The target is a family 6 carbohydrate binding module from Tautonia.

Target sequence: MTTPLSVASVLIAAALSGGEPPFRPEPDRNGILELPASRAGLLGDRLRIEGAPSYVVDWTSATDRVQWDFELAEAGRFVVLVEYGAPAGRGGATFEVVAADQRRQAAVHATGGASRFLPQPMKGAIDLPGGPNRLEVRALDAPGGLVMNLRRIRLVPAQE

Starting minibinder sequence: MSRTNPNLVRILHESLRQAYGEVRAQGAEDPGARAARADLDRFVEALREYFAPHPDVARAIDEIVAP

Predicted structure:
Amino acid sequence: MTTPLSVASVLIAAALSGGEPPFRPEPDRNGILELPASRAGLLGDRLRIEGAPSYVVDWTSATDRVQWDFELAEAGRFVVLVEYGAPAGRGGATFEVVAADQRRQAAVHATGGASRFLPQPMKGAIDLPGGPNRLEVRALDAPGGLVMNLRRIRLVPAQE
Amino acid sequence: MSRTNPNLVRILHESLRQAYGEVRAQGAEDPGARAARADLDRFVEALREYFAPHPDVARAIDEIVAP
């Protein structure tokens, strides 16, 4: 007969600390991490989550930001995939991904519909430390009054 | 010459195949489908520029968008 003592210890420690566990995205079988809109912090007056699966909408200002606070079990190097929708005539914003003092910029391209989500890889990879991390997506402009409808970020382990 | 990440190629291939399939299913007469197809074609052109140093990925994308 085997008792899983470690599970009970973790639950008691969490209760005594008075905190909720941090967001720890679980890598899939290929090591890919997901930061879904449902776990995002929204920094902007108009930003909202809607849809199933969830995505960020009403991103109309270049002062708005979408961010994730999360923990990694170990350091890694990743290509950042930004998955978004943008209707016809609504591409053209420039956006930036910021994480671990690294910045990567790209343009938004129309995807054929506000809820037709396509992944766009950022040029270059980023190095993320083990432990606490923040990844932020911010617009640098918003021509046409829309940045994007952001569904999720995926972190794809870089190949050597 | 750097190697292409096979997981990245797989994700892009699956996503583009799904998006093109959805637009084709809307029918050629639908003006929304025509506009969406034009957007997808421009999105793919942007991906080709991103992957210009990696011609194997560019060829894989060409296979998705071919009639």

All structures and changes in binding described here come from computation, not from measurement.

## Round 1

What does Ala58 to Pro do in the binder's third helix?

It scores level with the incumbent, the starting design, which stays. Neither residue holds a contact with the target. Binder Leu8 picks up packing against target Val79 and Val156, without apparent benefit.

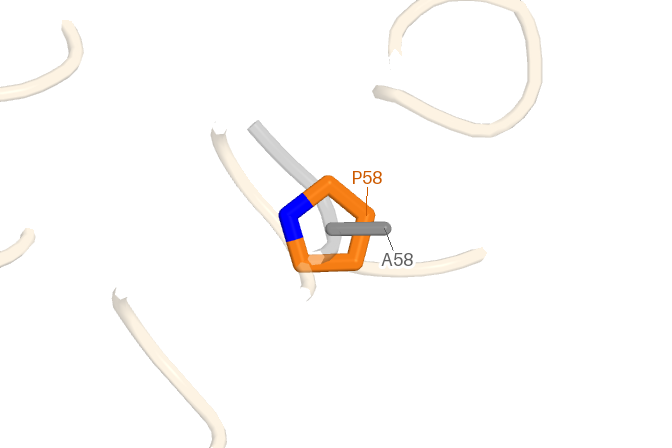
Ala58 to Pro, with no target residue near enough to draw; close-ups show old side chains gray, new ones orange and target residues blue. The close-ups each come from a single predicted structure, whose polar contacts are dashed; some don't hold up in repeat predictions, and the text doesn't count them.

## Round 2

How does Leu12 to Tyr fare in the first helix?

The result is a tie. Leucine rests on target Pro119; tyrosine also reaches Leu81 and Pro121 and hydrogen bonds to the Pro119 backbone. Binder Asn7 and Leu8 gain target Val156, but binder Ile11 loses Pro119, so the larger ring may partly be trading one contact for another.

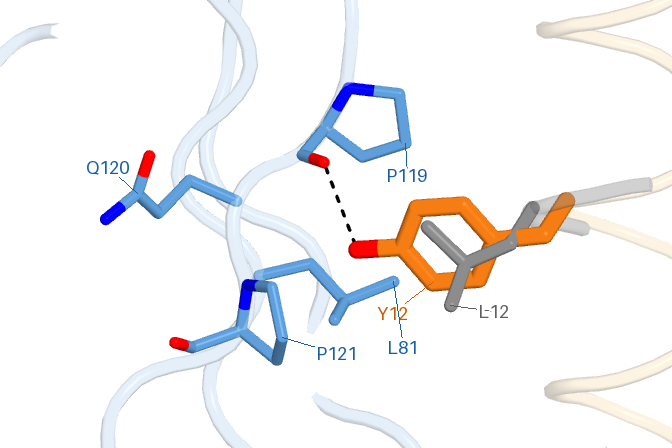
Leu12 to Tyr, with target Leu81, Pro119, Gln120 and Pro121.

## Round 3

Does Asp62 to Glu, in the third helix, matter?

It scores about the same as the incumbent. Neither acid engages the target. A salt bridge appears between binder Glu49 and target Lys123, yet brings no predicted gain in binding.

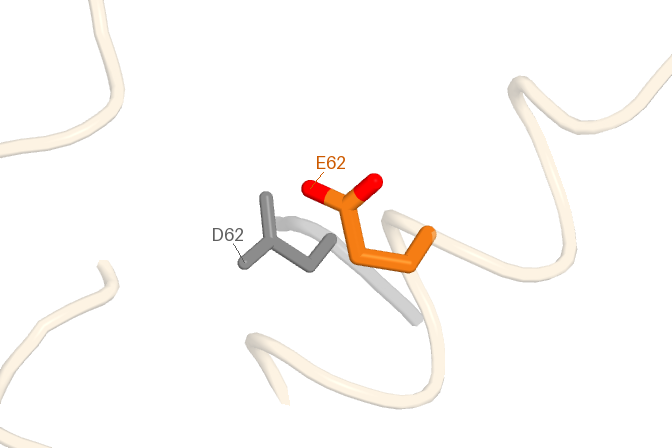
Asp62 to Glu, with no target residue close enough to show.

## Round 4

What follows from Gln18 to Arg in the first helix?

The design neither rises nor falls. Glutamine has no lasting target contact, and the positively charged arginine finds no partner either.

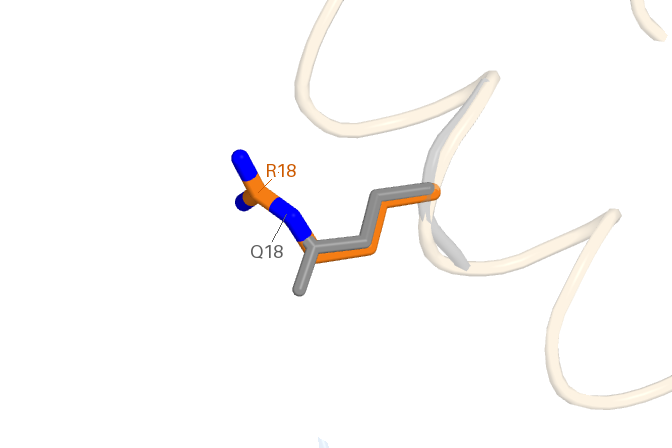
Gln18 to Arg, too far from the target for any of its residues to be drawn.

## Round 5

What is the effect of Tyr50 to Met in the second helix?

The two designs score alike. Both side chains lie against target Pro121, suggesting that a flexible nonpolar chain can stand in for the aromatic ring.

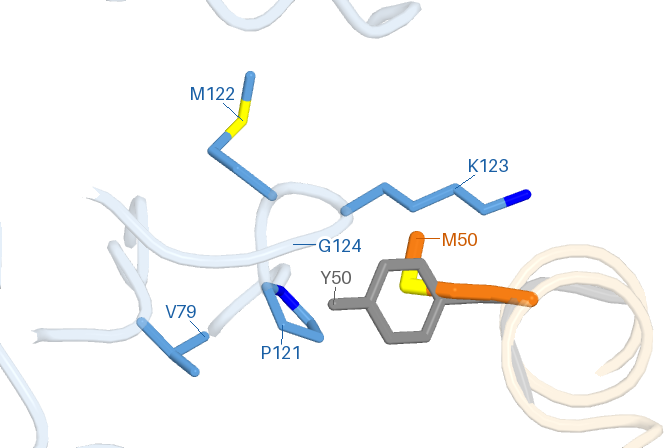
Tyr50 to Met, near target Val79, Pro121, Met122 and Lys123.

## Round 6

How does Ser15 to Thr compare in the first helix?

It draws level with the incumbent. Serine sits against target Pro119, and threonine, one methyl group larger, also meets Leu118. There seems to be room for that group but little reward.

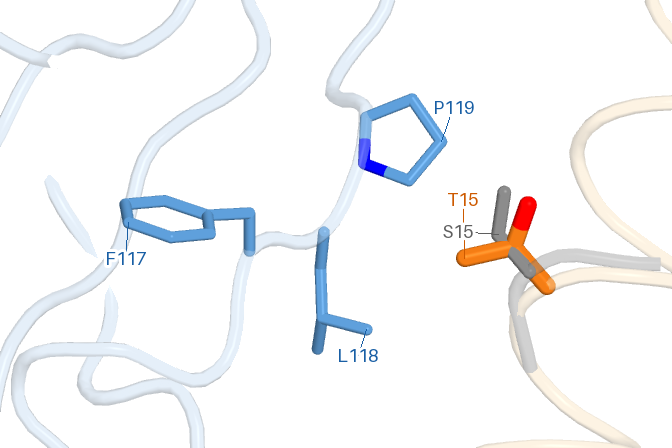
Ser15 to Thr, beside target Phe117, Leu118 and Pro119.

## Round 7

What happens with Asn5 to Asp, early in the first helix?

The standing is essentially unchanged. Asparagine hydrogen bonds to the backbone of target Pro157 and leans on Gln159. Aspartate, lacking the amide's donor group, only grazes the stretch from Val156 to Gln159. The original contacts therefore look dispensable.

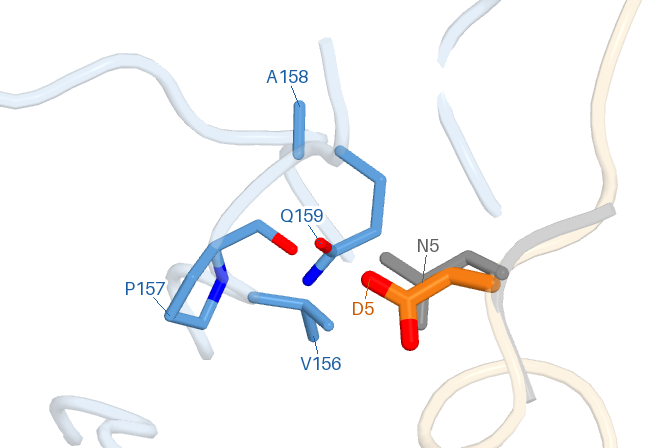
Asn5 to Asp, with target Val156, Pro157, Ala158 and Gln159.

## Round 8

Where does Ala46 to Leu, in the second helix, leave the design?

It scores on a par with the incumbent. Leucine keeps alanine's contact with target His109 and extends to Gln120. Extra nonpolar bulk against these polar residues apparently adds little.

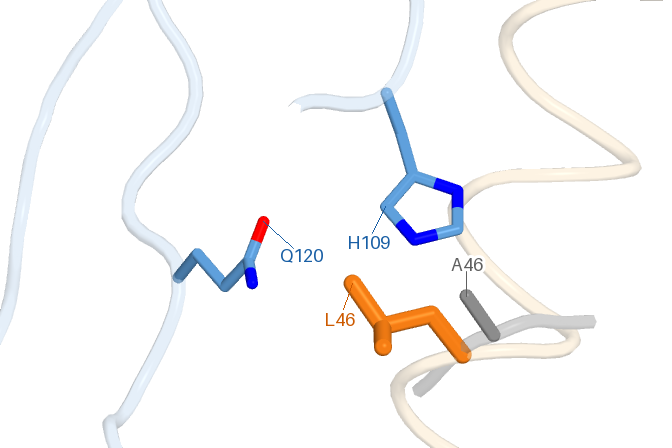
Ala46 to Leu, next to target His109 and Gln120.

## Round 9

What comes of Ala19 to Gly in the first helix?

No clear difference emerges. Alanine's methyl group presses against target Arg116, whereas glycine hardly reaches it. That small contact seems to count for little by itself.

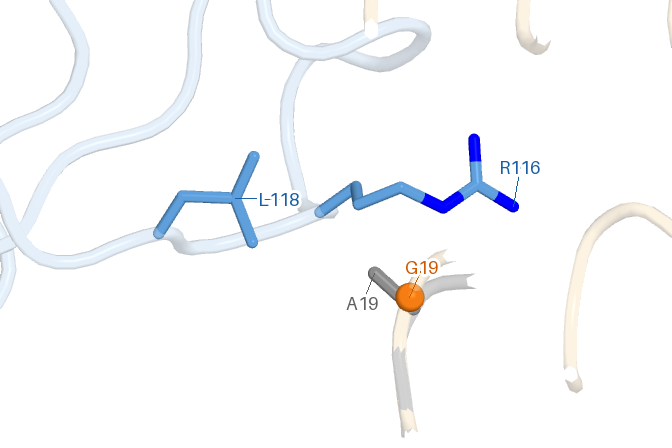
Ala19 to Gly, with target Arg116 and Leu118.

## Round 10

How does Asp62 to Ala turn out in the third helix?

This edit also ties. Position 62 stays clear of the target with or without its charge, which fits its tolerance of both glutamate and alanine.

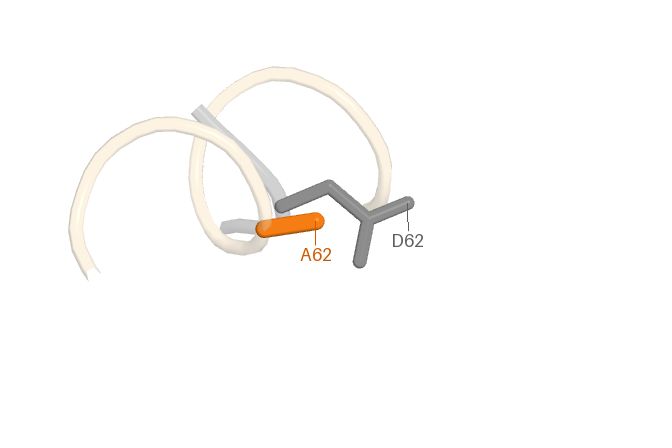
Asp62 to Ala, with no target residue within drawing range.

## Round 11

What does Tyr50 to Asp do in the second helix?

It scores much like the incumbent. Tyrosine's packing on target Pro121 gives way to a contact between aspartate and target Lys123. With aromatic, aliphatic and acidic residues all accepted, this position appears undemanding.

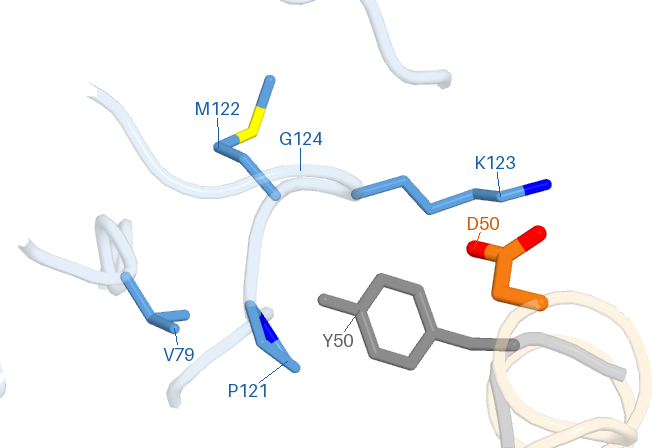
Tyr50 to Asp, near target Val79, Pro121, Met122 and Lys123.

## Round 12

How does Val23 to Glu fare in the first helix?

It scores below the incumbent and is discarded. Both residues merely brush target Arg116, so the new acid makes no salt bridge, and binder Ala19 loses its hold on that arginine. Since weakening that contact was harmless in round 9, the contacts do not fully explain the drop. A charge here may disturb the local packing.

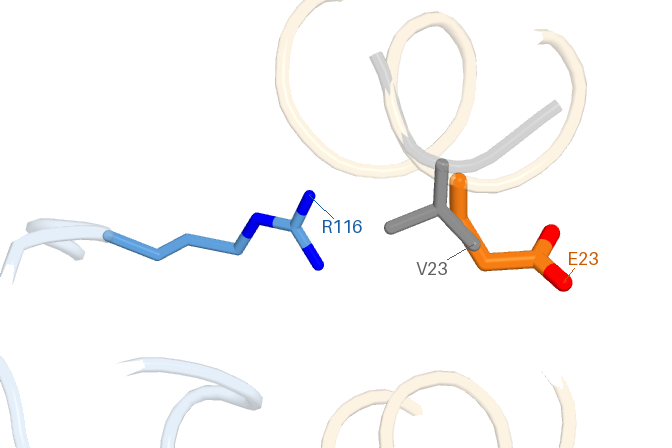
Val23 to Glu, beside target Arg116.

## Round 13

What is the result of Ala46 to Asp in the second helix?

The design matches the incumbent, so the starting sequence still stands. Aspartate keeps the packing against target His109 and adds a hydrogen bond to it. The cost of taking a carboxylate partly out of water may offset that bond.

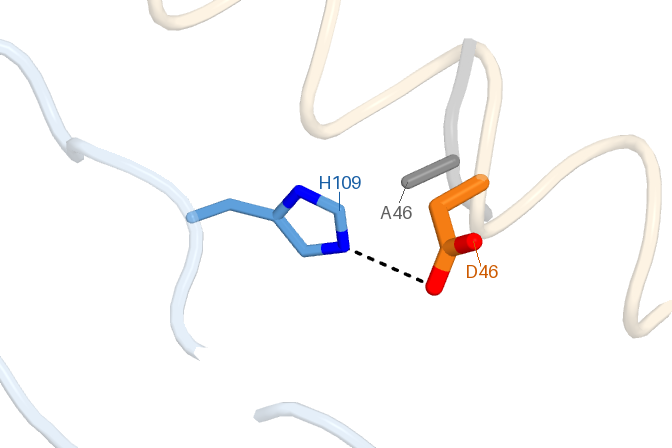
Ala46 to Asp, with target His109.

## Round 14

What follows from Asn5 to Leu in the first helix?

It scores above the incumbent and takes its place. Leucine gives up asparagine's contacts with target Pro157 and Gln159 and makes no stable ones of its own. Instead, binder Thr4 hydrogen bonds to the Pro157 backbone and binder Leu8 settles against target Val79 and Val156, while binder Asn7 leaves target Asn30.

Leucine may help the start of the helix seat differently. Simply removing asparagine was not enough in round 7, and the same Leu8 contacts brought nothing in round 1, so neither alone explains the gain.

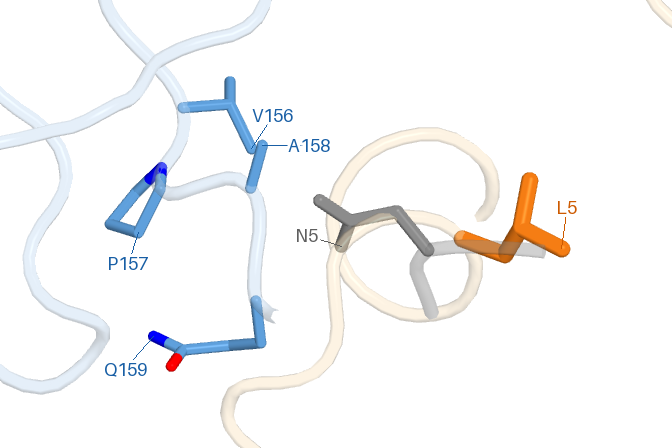
Asn5 to Leu, with target Val156, Pro157, Ala158 and Gln159.

## Round 15

With Leu5 in place, what does Val57 to Gly do in the third helix?

The edit scores above the incumbent and is carried forward along with Leu5. Neither valine nor glycine has a persistent target contact. Elsewhere, binder Leu8 loses target Val79 and binder Phe43 loses target Tyr84. These changes do not account for the improvement; an indirect effect on how the helices sit together is possible.

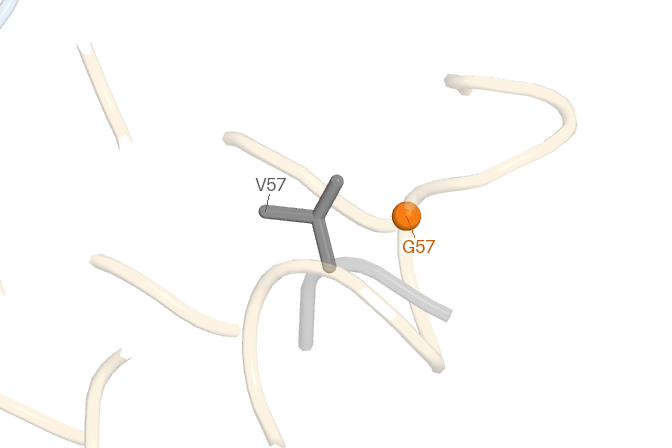
Val57 to Gly, with the old binder laid onto the new pose and no target residue near enough to draw.

## Round 16

How does Leu16 to Gln compare in the first helix?

It scores far below the incumbent and is dropped. Leucine packs against target Leu118, but glutamine keeps no contact, and the binder shifts. Binder Leu12 comes off target Pro119, while binder Ala19 and Gln26 lose target Arg116. In the second helix, Asp39, Arg42 and Phe43 gain contacts with target Leu118, His109 and Pro121, respectively, without making up the loss.

A polar amide is a poor partner for leucine, so the likely cause is the removal of a hydrophobic anchor that holds the first helix in position.

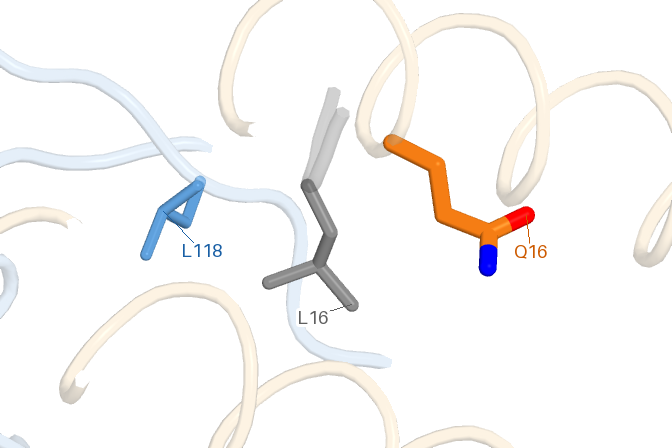
Leu16 to Gln, beside target Leu118.

## Round 17

What happens with Ser2 to Trp in the binder's opening loop?

It scores even with the incumbent, which is retained. Despite its size, tryptophan only skims target Gln159, as serine does. Binder Asp39 loses a hydrogen bond to the backbone of target Gly89 at no evident cost.

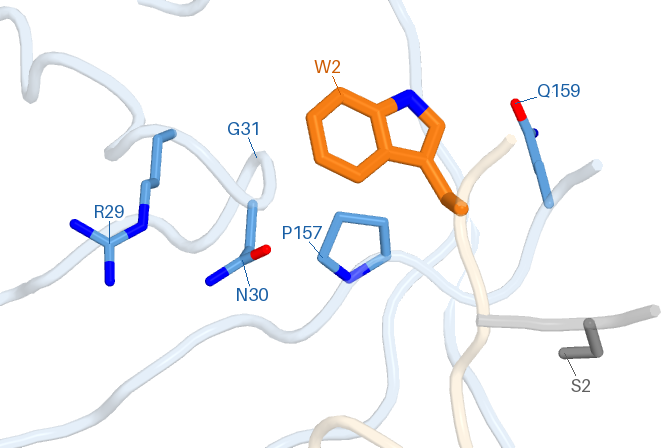
Ser2 to Trp, with the old binder laid onto the new pose, near target Arg29, Asn30, Gly31, Pro157 and Gln159.

## Round 18

What does Gln18 to Arg do in the first helix, now alongside Leu5 and Gly57?

It ties again and is not kept. As in round 4, neither side chain forms a steady contact with the target.

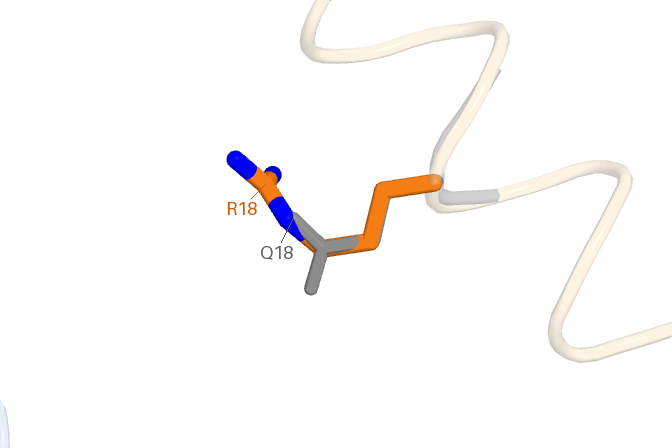
Gln18 to Arg, with no target residue close enough to show.

## What the target favors

The best design carries Asn5 to Leu and Val57 to Gly. It scores far above the start, and its interface is predicted with confidence.

Final sequence: MSRTLPNLVRILHESLRQAYGEVRAQGAEDPGARAARADLDRFVEALREYFAPHPDGARAIDEIVAP

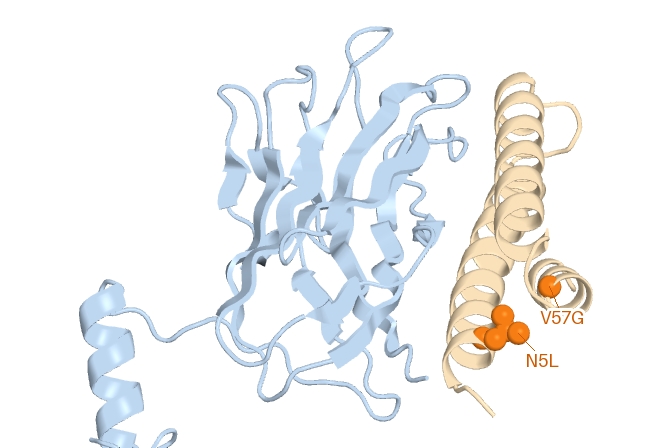
The final complex, with the target pale blue, the binder pale orange and side chains that differ from the start as orange spheres.

The predictions favor a nonpolar face on the binder's first helix, with Leu8, Ile11, Leu12 and Leu16 covering target Leu81, Pro119, Leu118 and Val156. The evidence is strongest for a hydrophobic residue at position 16. In the second helix, binder Phe43 lies across target His109, Thr111, Leu118 and Gln120, and binder Leu47 meets target Pro121, suggesting that large nonpolar side chains suit both positions, although neither was varied.

Polar contacts, also untested by direct edits, complete the modelled interface. Binder Glu22 forms a salt bridge and Gln26 a hydrogen bond with target Arg116, while binder Thr4 and Asp39 bond to the target backbone at Pro157 and Gly89.

The predictions also favor leucine at binder position 5 and glycine at 57, though neither holds the target directly. Positions 46 and 50 accept varied chemistry, and extra contacts there or at 12 and 15 bring no predicted gain. The edits to avoid are an acid in place of Val23 and, above all, a polar residue such as glutamine in place of Leu16.